A glycine sits in a loop at this site on FAD assembly factor SdhE from Rhodospirillales, and having no side chain, it lets a binder come right up to the target's backbone. Our binder is an 89-residue miniprotein. All structures and binding effects here are inferred by computation, and none has been observed experimentally.

Target sequence: MDARRRRILFRARHRGTHETDLLVGGFVAETIGTLDEAGLDALEAVLELPDPDLFDWLTGRRAVPAEAETPMLRAMVDWTQARRGAGRG

Starting binder: MSRKERLVREAIRVLRELRARALEHGDLELADFFATARANFAHPLEKGRGLRSMVEYYSRNAGRVAAAYGGQYRPRVRRFLRLLAEVAR

Co-folded model of the target and the binder:
């Protein structure tokens, strides 16, 4: 894994709560190897978002507001929801 | 400016210094950790929520994360942690 991807993964795994470390880090670890440069830019933009918002959106406590929707953020939310739904089983 | 707001703004200033020092030492992942922390504390100043969970997380983790990169960060990390303790009072 190149230095850019390794740095992004570290940032994804060192967030502002244990839960966001696991959820954001998990999504990034699973997807980062297949992203092109534009995908990495989009991912970096999601990682700039504050964890109070990310936690609420990823867990479904609050809906993602229209102005925050991006394809990458949506992918992360959907990935998280699929895992939580499967675990709720 | 309220006492809590002043303390958080000072904590953000210390995080900015820590990021700069991490960049000087080439500790890029640690620099990102401090940048994320700064964003996570700026959110409560602007939105009025999420401060308690951010204080709890960074009080528990910032010392351990920075210590993995050496002792050069210890004085500023200790100041940051003291500021968080004051916010929590």

That glycine is the target's Gly16, and Met54, Tyr57 and Tyr58 of binder helix 3 gather around it. Binder helix 2 runs from the target's basic patch at Arg7 and Arg11, beside Phe10 and His14, to a stretch of prolines and acids: Pro50, Asp51, Pro52 and Asp53. Each trial applies a pair of edits to the best design so far, initially the starting binder.

## Trial 1: His43Ser and Ala88Arg

Honestly, the His43Ser, Ala88Arg mutant looks like a step backward in predicted binding. The binder's His43, in helix 2, lies against target Pro50, Pro52 and Asp53 and hydrogen-bonds to that aspartate, while Ala88 in helix 4 has no stable contact. The variant cannot be placed reliably on the target. Losing the ring could matter, but either edit may be responsible. We keep the starting binder.

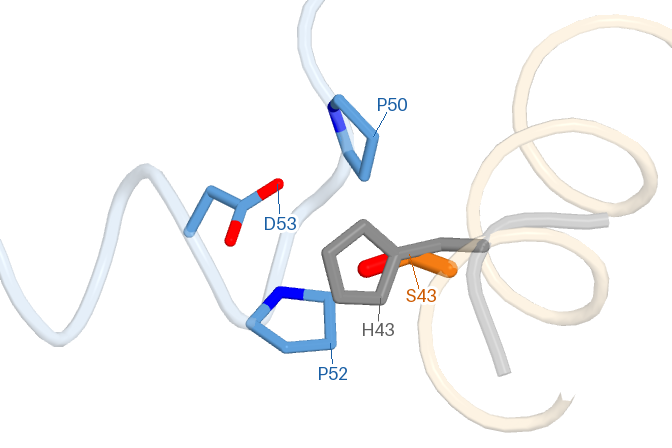
His43Ser beside target Pro50, Pro52 and Asp53, with the old side chain gray, the new one orange and target residues blue. Each close-up shows one of several predicted models, with close polar atoms joined by dashes; the discussion ignores those that don't recur across predictions.

## Trial 2: Leu28Val and Glu29Asp

Applied to this binder, Leu28Val and Glu29Asp are predicted to be highly detrimental to binding. Both original helix 2 residues rest against target Arg7, and Glu29 also meets target Phe10. Each edit preserves chemical character but removes a carbon, so reach may matter here, although there is no dependable model of the complex to check. Neither is kept.

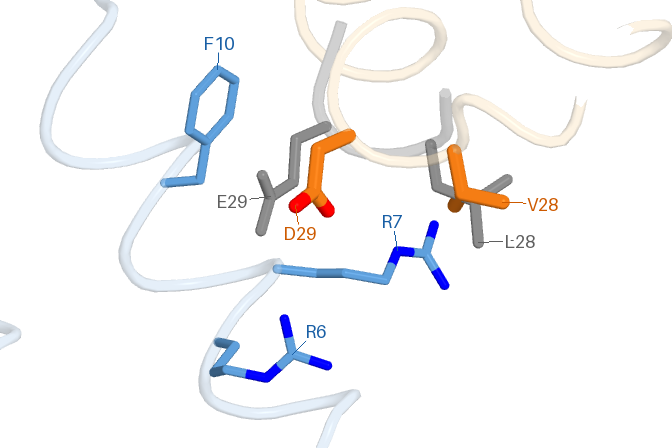
Leu28Val and Glu29Asp near target Arg6, Arg7 and Phe10.

## Trial 3: Phe33Leu and Arg49Lys

What Phe33Leu and Arg49Lys do, basically, is sharply reduce predicted binding. The binder's Phe33 leans on target His14, and its loop residue Arg49 forms a salt bridge with target Asp53. Leucine lacks the aromatic face, and lysine offers fewer hydrogen-bonding directions than arginine. Either loss could count, but the variant's placement is uncertain. We drop both.

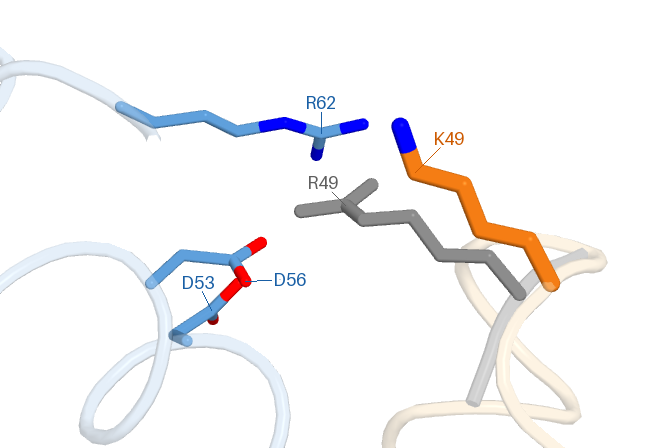
Arg49Lys, overlaid on the earlier pose, near target Asp53, Asp56 and Arg62.

## Trial 4: Ala39Ile and Ser53Arg

If Ala39Ile and Ser53Arg are introduced, the computed verdict for binding is a large improvement. In helix 2, Ala39 only grazes target Glu48 and Pro50, whereas isoleucine settles against both. In helix 3, Ser53 hardly reaches target Gly16, whereas arginine lies against target Phe55, despite the target's positive Arg61 nearby.

Elsewhere, binder Met54 gains contact with target Asp51, and binder Asn40 loses a hydrogen bond to it. Both larger side chains plausibly fill unused space, though we cannot divide the credit. Both are carried forward.

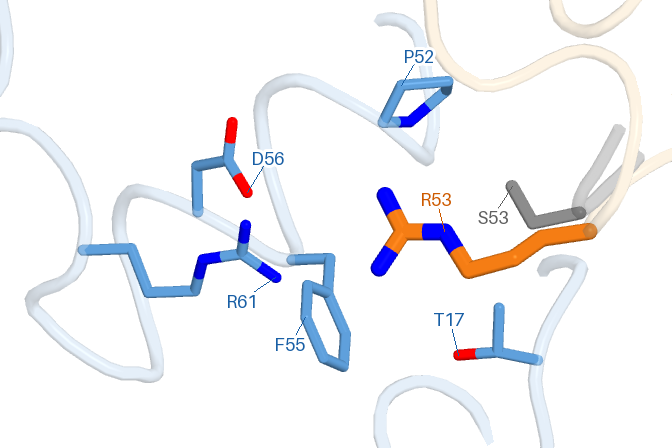
Ser53Arg among target Thr17, Pro52, Phe55, Asp56 and Arg61.

## Trial 5: Ile39Tyr and Asn40Lys

The Ile39Tyr, Asn40Lys form of the binder is predicted to grip the target far less tightly. Ile39 fits against target Glu48 and Pro50, while Asn40 hydrogen-bonds to the backbone of target Arg15 and Asp51. No trustworthy arrangement emerges for the variant. Tyrosine may be too bulky, or lysine unable to reproduce the short amide's bonds. Both are discarded.

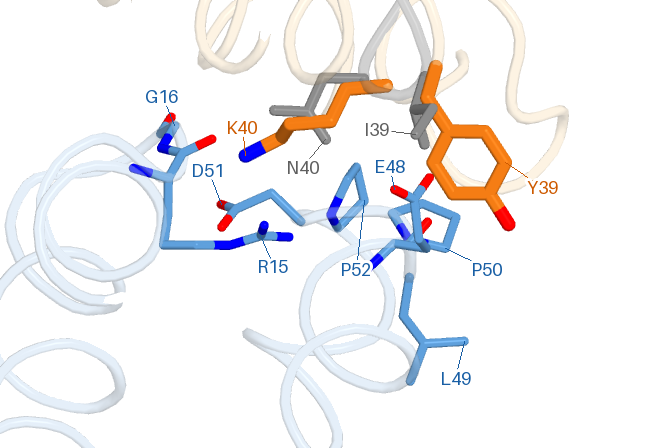
Ile39Tyr and Asn40Lys, overlaid on the earlier pose, near target Arg15, Glu48, Pro50 and Asp51.

## Trial 6: Met54Gln and Tyr69Phe

The Met54Gln, Tyr69Phe mutant honestly looks like a big improvement in modelled binding. Both edits lie in helix 3. Met54 touches target Gly16, Asp51 and Pro52; glutamine keeps the Pro52 contact and hydrogen-bonds to the Gly16 backbone. Tyr69 scarcely meets target Phe10, but phenylalanine rests against it. Binder Pro44 also gains contact with target Pro52.

An amide suits accessible backbone, and a ring without a hydroxyl suits a nonpolar neighbour, so either edit may contribute. Both join the best design so far.

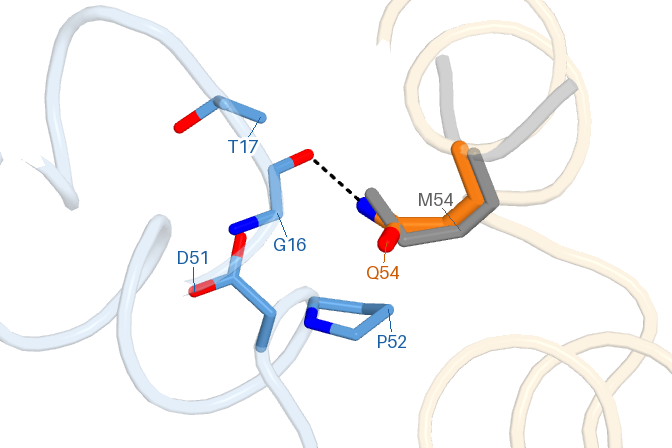
Met54Gln beside target Gly16, Thr17, Asp51 and Pro52.

## Trial 7: His43Ser and Arg78Glu

Applied to this binder, His43Ser and Arg78Glu are predicted to be roughly neutral for binding. Of histidine's contacts, serine retains only target Pro50, and position 78 in helix 4 has no lasting contact either way. Binder Lys47 gains a salt bridge to target Asp53, perhaps compensating, while binder Arg53 loses one to target Asp56. Both the background and the companion edit differ from trial 1, which may explain the different outcome. Neither edit is adopted.

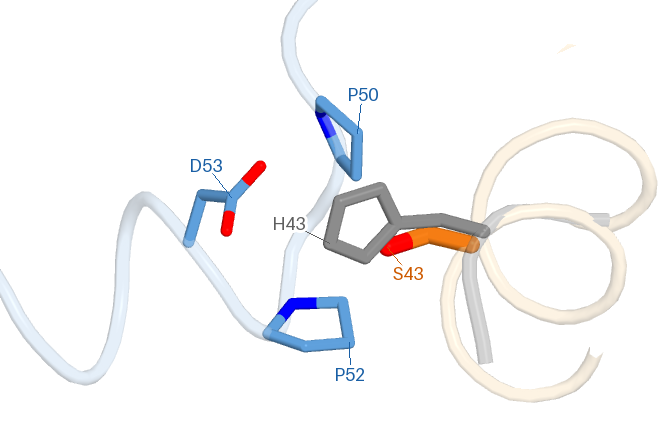
His43Ser next to target Pro50, Pro52 and Asp53.

## Trial 8: Asp32Trp and Pro44Trp

Basically, Asp32Trp and Pro44Trp cut predicted binding severely. In helix 2, Asp32 contacts target Arg7 and Arg11, forming a salt bridge with Arg7, and Pro44 touches target Pro52. The variant has no convincing docked position. Lost charge pairing and crowding by the large rings are both reasonable suspects. We keep neither.

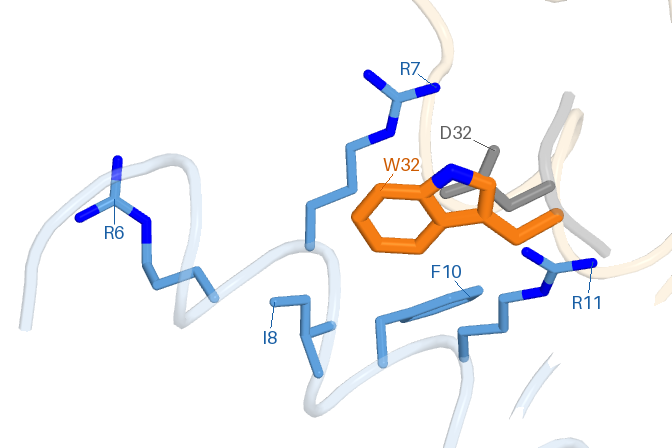
Asp32Trp, overlaid on the earlier pose, near target Arg7, Phe10 and Arg11.

## Trial 9: Ala35Tyr and Gln54Lys

If Ala35Tyr and Gln54Lys are introduced, the expected verdict for binding is major impairment. Tyrosine lies along target Arg11, which alanine only brushes. Lysine forms a salt bridge with target Asp51 but gives up glutamine's Gly16 backbone bond and Pro52 contact. Binder Pro44 and Arg53 also lose touch with target Pro52 and Thr17, respectively. The new contacts apparently fail to repay these losses, and the pair is dropped.

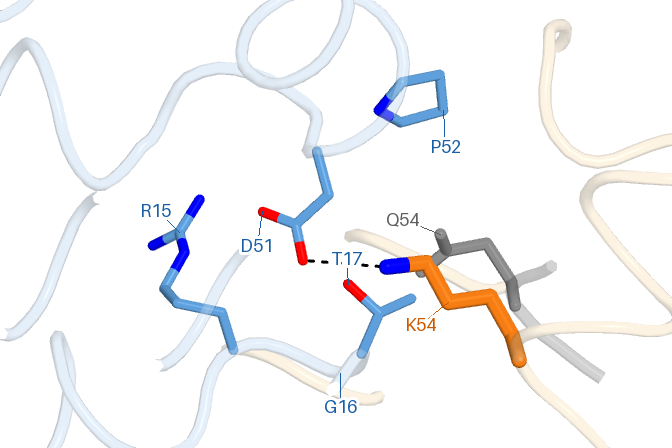
Gln54Lys near target Gly16, Thr17, Asp51 and Pro52.

## Trial 10: Ala35Asp and His43Tyr

The Ala35Asp, His43Tyr form is predicted to grip the target more tightly. Aspartate turns a marginal contact with target Arg11 into a salt bridge. Tyrosine preserves histidine's contacts with target Pro50, Pro52 and Asp53, hydrogen bond included, and adds a hydrogen bond to target Arg62.

Binder Arg49 gains a salt bridge to target Asp56 and binder Tyr57 meets target Arg15, while binder Pro44 leaves Pro52. Matching charge and longer reach are both plausible benefits. The pair is carried forward.

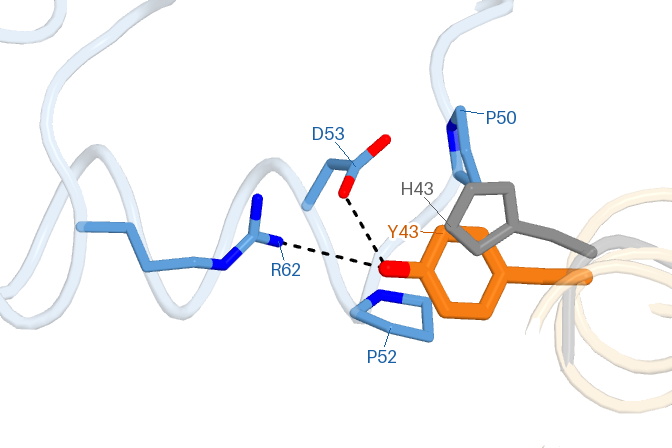
His43Tyr beside target Pro50, Pro52, Asp53 and Arg62.

## Trial 11: Asp35Ala and Tyr58Glu

Honestly, the Asp35Ala, Tyr58Glu mutant looks like a long step backward for computed binding. It removes the acid paired with target Arg11 and the helix 3 tyrosine that hydrogen-bonds to the backbone of target Arg15. Its position on the target is unresolved. Earlier designs manage with Ala35, which casts suspicion on Tyr58Glu without isolating it. Both edits are rejected.

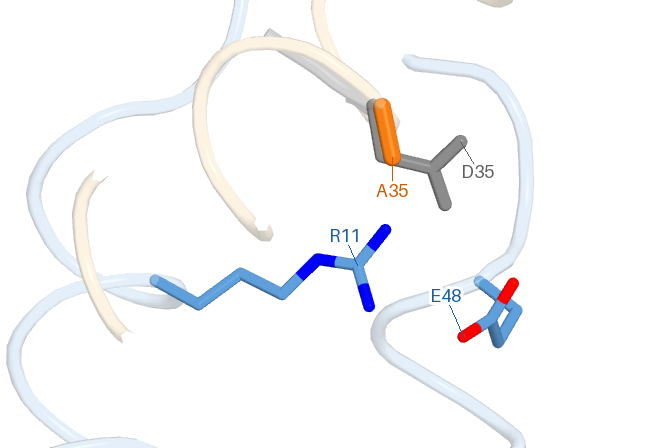
Asp35Ala, overlaid on the earlier pose, near target Arg11 and Glu48.

## Trial 12: Tyr43Ser and Glu46Ala

Applied together, Tyr43Ser and Glu46Ala are predicted to be about neutral for binding. Serine still touches target Pro50 and Pro52 but loses the bonds to Asp53 and Arg62. Binder position 46, previously without a stable contact, now skims Pro52, and binder Leu45 settles against that proline. The binder also loses Arg49's salt bridge and Gln54's backbone bond. The contacts do not readily explain why so much loss costs so little. We retain Tyr43 and Glu46.

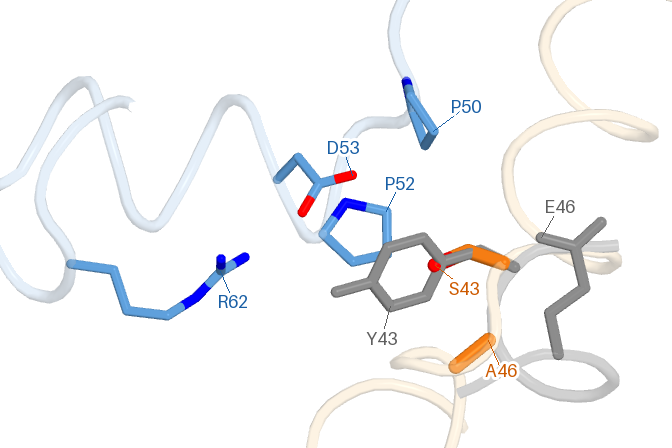
Tyr43Ser and Glu46Ala near target Pro50, Pro52, Asp53 and Arg62.

## Trial 13: Glu29Arg and Leu30Tyr

What Glu29Arg and Leu30Tyr do is greatly reduce expected binding. Binder Glu29 lies against target Arg7 and Phe10, while Leu30 only just reaches Phe10. Reversing the charge beside an arginine could cause repulsion, and tyrosine adds bulk, but no reliable complex is available to test either idea. Neither edit stays.

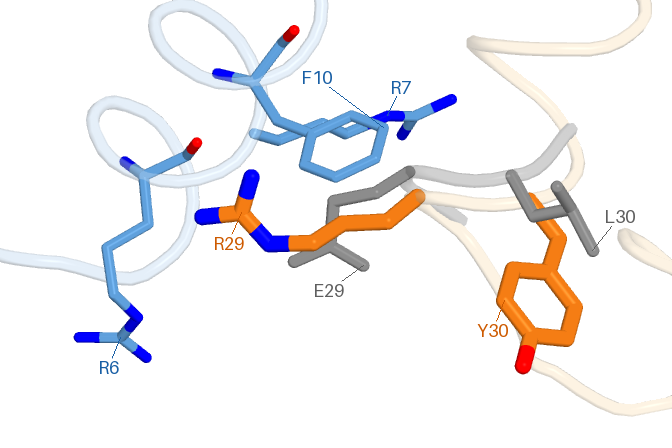
Glu29Arg and Leu30Tyr, overlaid on the earlier pose, near target Arg6, Arg7 and Phe10.

## Trial 14: Leu28Val and Asn40Leu

With Leu28Val and Asn40Leu introduced, the predicted verdict for binding is severe impairment. Valine shortens a side chain that meets target Arg7, and leucine lacks the amide of Asn40, which bonds to the backbone of target Asp51. The binding geometry becomes uncertain. Both positions figure in earlier losses, though never alone. We discard the pair.

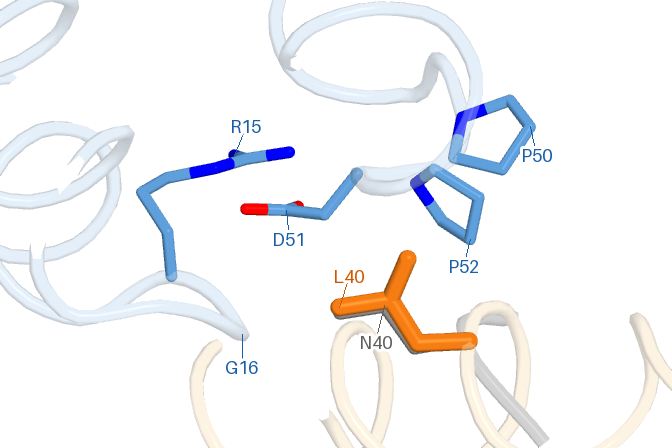
Asn40Leu, overlaid on the earlier pose, near target Arg15, Gly16 and Asp51.

## Trial 15: Asp32Glu and Ile39Arg

The Asp32Glu, Ile39Arg form is expected to hold the target much less tightly, and it cannot be positioned with confidence. Glutamate keeps the charge facing target Arg7 and Arg11, but its length may spoil the fit. Arginine could in principle pair with target Glu48, yet it replaces a compact hydrophobic group lying against that residue and Pro50. Neither is retained.

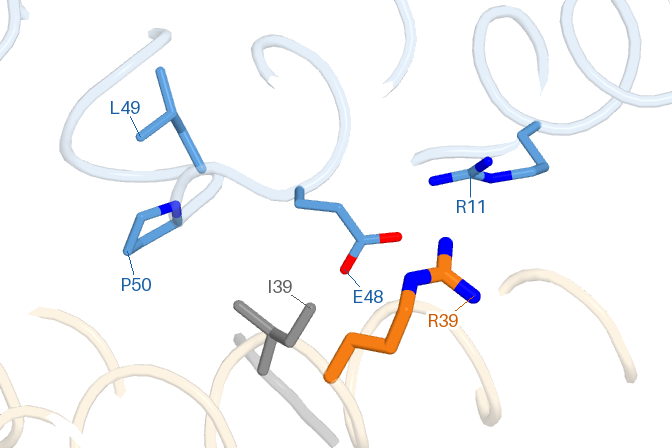
Ile39Arg near target Arg11, Glu48, Leu49 and Pro50.

## Trial 16: Ala68Arg and Glu86Arg

Honestly, the Ala68Arg, Glu86Arg mutant looks like a wash in the predictions. In helix 3, Ala68 has no persistent contact, and arginine merely grazes target Phe10 and His14. Position 86 in helix 4 engages nothing on the target before or after. Added positive charge seems tolerated here, but the best design so far stands.

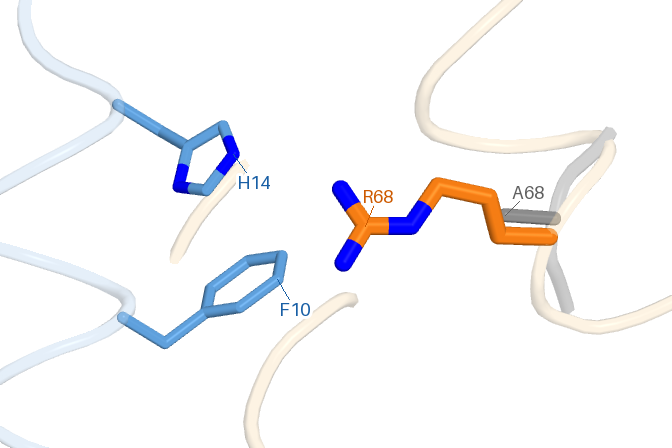
Ala68Arg beside target Phe10 and His14.

## Trial 17: Leu28Tyr and Phe33Ser

Applied to this binder, Leu28Tyr and Phe33Ser are predicted to be very harmful to binding. Tyrosine maintains contact with target Arg7, while serine trades the ring's contact with target His14 for a hydrogen bond to its backbone.

Farther away, binder Ile39, Tyr43 and Arg49 lose their respective interactions with target Glu48, Pro52 and Asp56, while binder Arg53 bonds to the Pro52 backbone and binder Tyr58 meets target Thr17. This suggests a shift across the interface, possibly because Phe33 helps seat helix 2. Both edits are dropped.

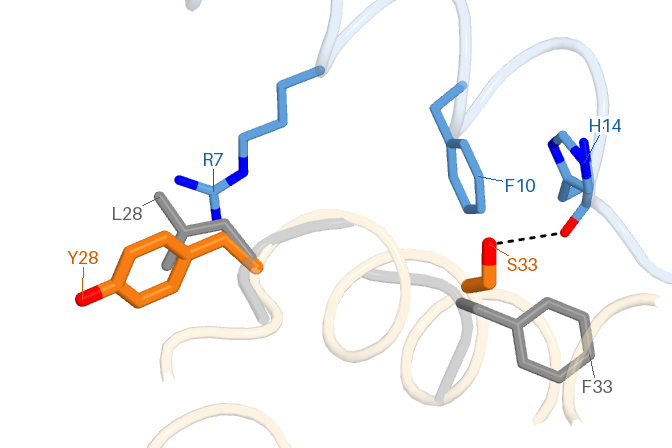
Leu28Tyr and Phe33Ser near target Arg7, Phe10 and His14.

## Trial 18: Ser59Gly and Arg89Ala

What Ser59Gly and Arg89Ala do, basically, is leave predicted binding about where it is. Position 59 lies in helix 3 and position 89 ends the binder. Neither makes a sustained target contact with either residue in place, which fits the outcome. The edits are not adopted.

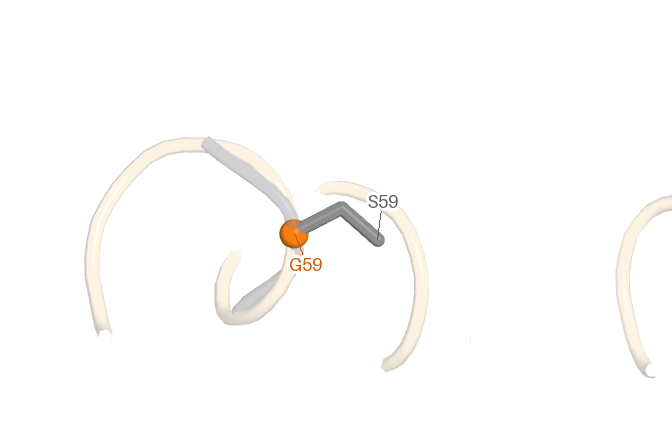
Ser59Gly, with no target residue close enough to draw.

## What the target wants

The overall best is the design from trial 10, predicted to bind far better than the start. It carries Ala35Asp, Ala39Ile, His43Tyr, Ser53Arg, Met54Gln and Tyr69Phe.

Final binder: MSRKERLVREAIRVLRELRARALEHGDLELADFFDTARINFAYPLEKGRGLRRQVEYYSRNAGRVAAAFGGQYRPRVRRFLRLLAEVAR

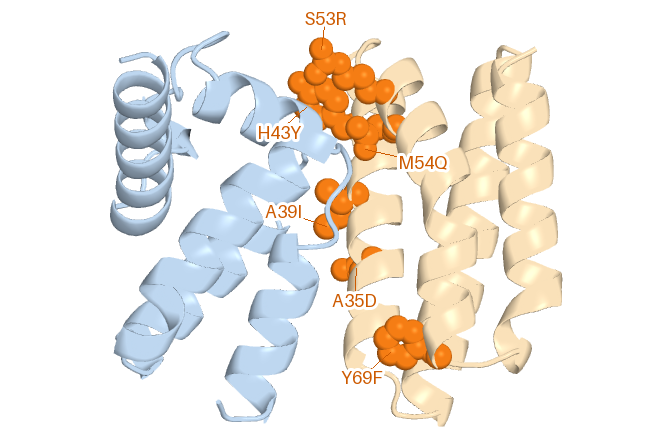
The final complex, with the target pale blue, the binder pale orange and side chains that differ from the start as orange spheres.

Along binder helix 2, the predictions favor acids facing target Arg7 and Arg11, namely Glu29, Asp32 and Asp35, with Leu28 alongside. They also favor an aromatic ring at 33 against target His14, a branched hydrophobic residue at 39 against Glu48 and Pro50, and a short amide at 40 for the Asp51 backbone. Position 43 is more forgiving: tyrosine is retained, but variants with serine fare about as well in the improved backgrounds.

On helix 3, the favored set is Arg53 against target Phe55, Gln54 bonding to the Gly16 backbone, Tyr57 and Tyr58 around that same target loop, and Phe69 against target Phe10. Because edits come in pairs, and Tyr57 is never varied, these individual preferences remain inferences.

The predictions argue against positive charge facing the basic patch, very large side chains at 32 or 39, and removing the rings at 33 or 58 or the amide at 40. Even conservative edits near target Arg7 deserve caution, while edits away from the interface show no predicted gain.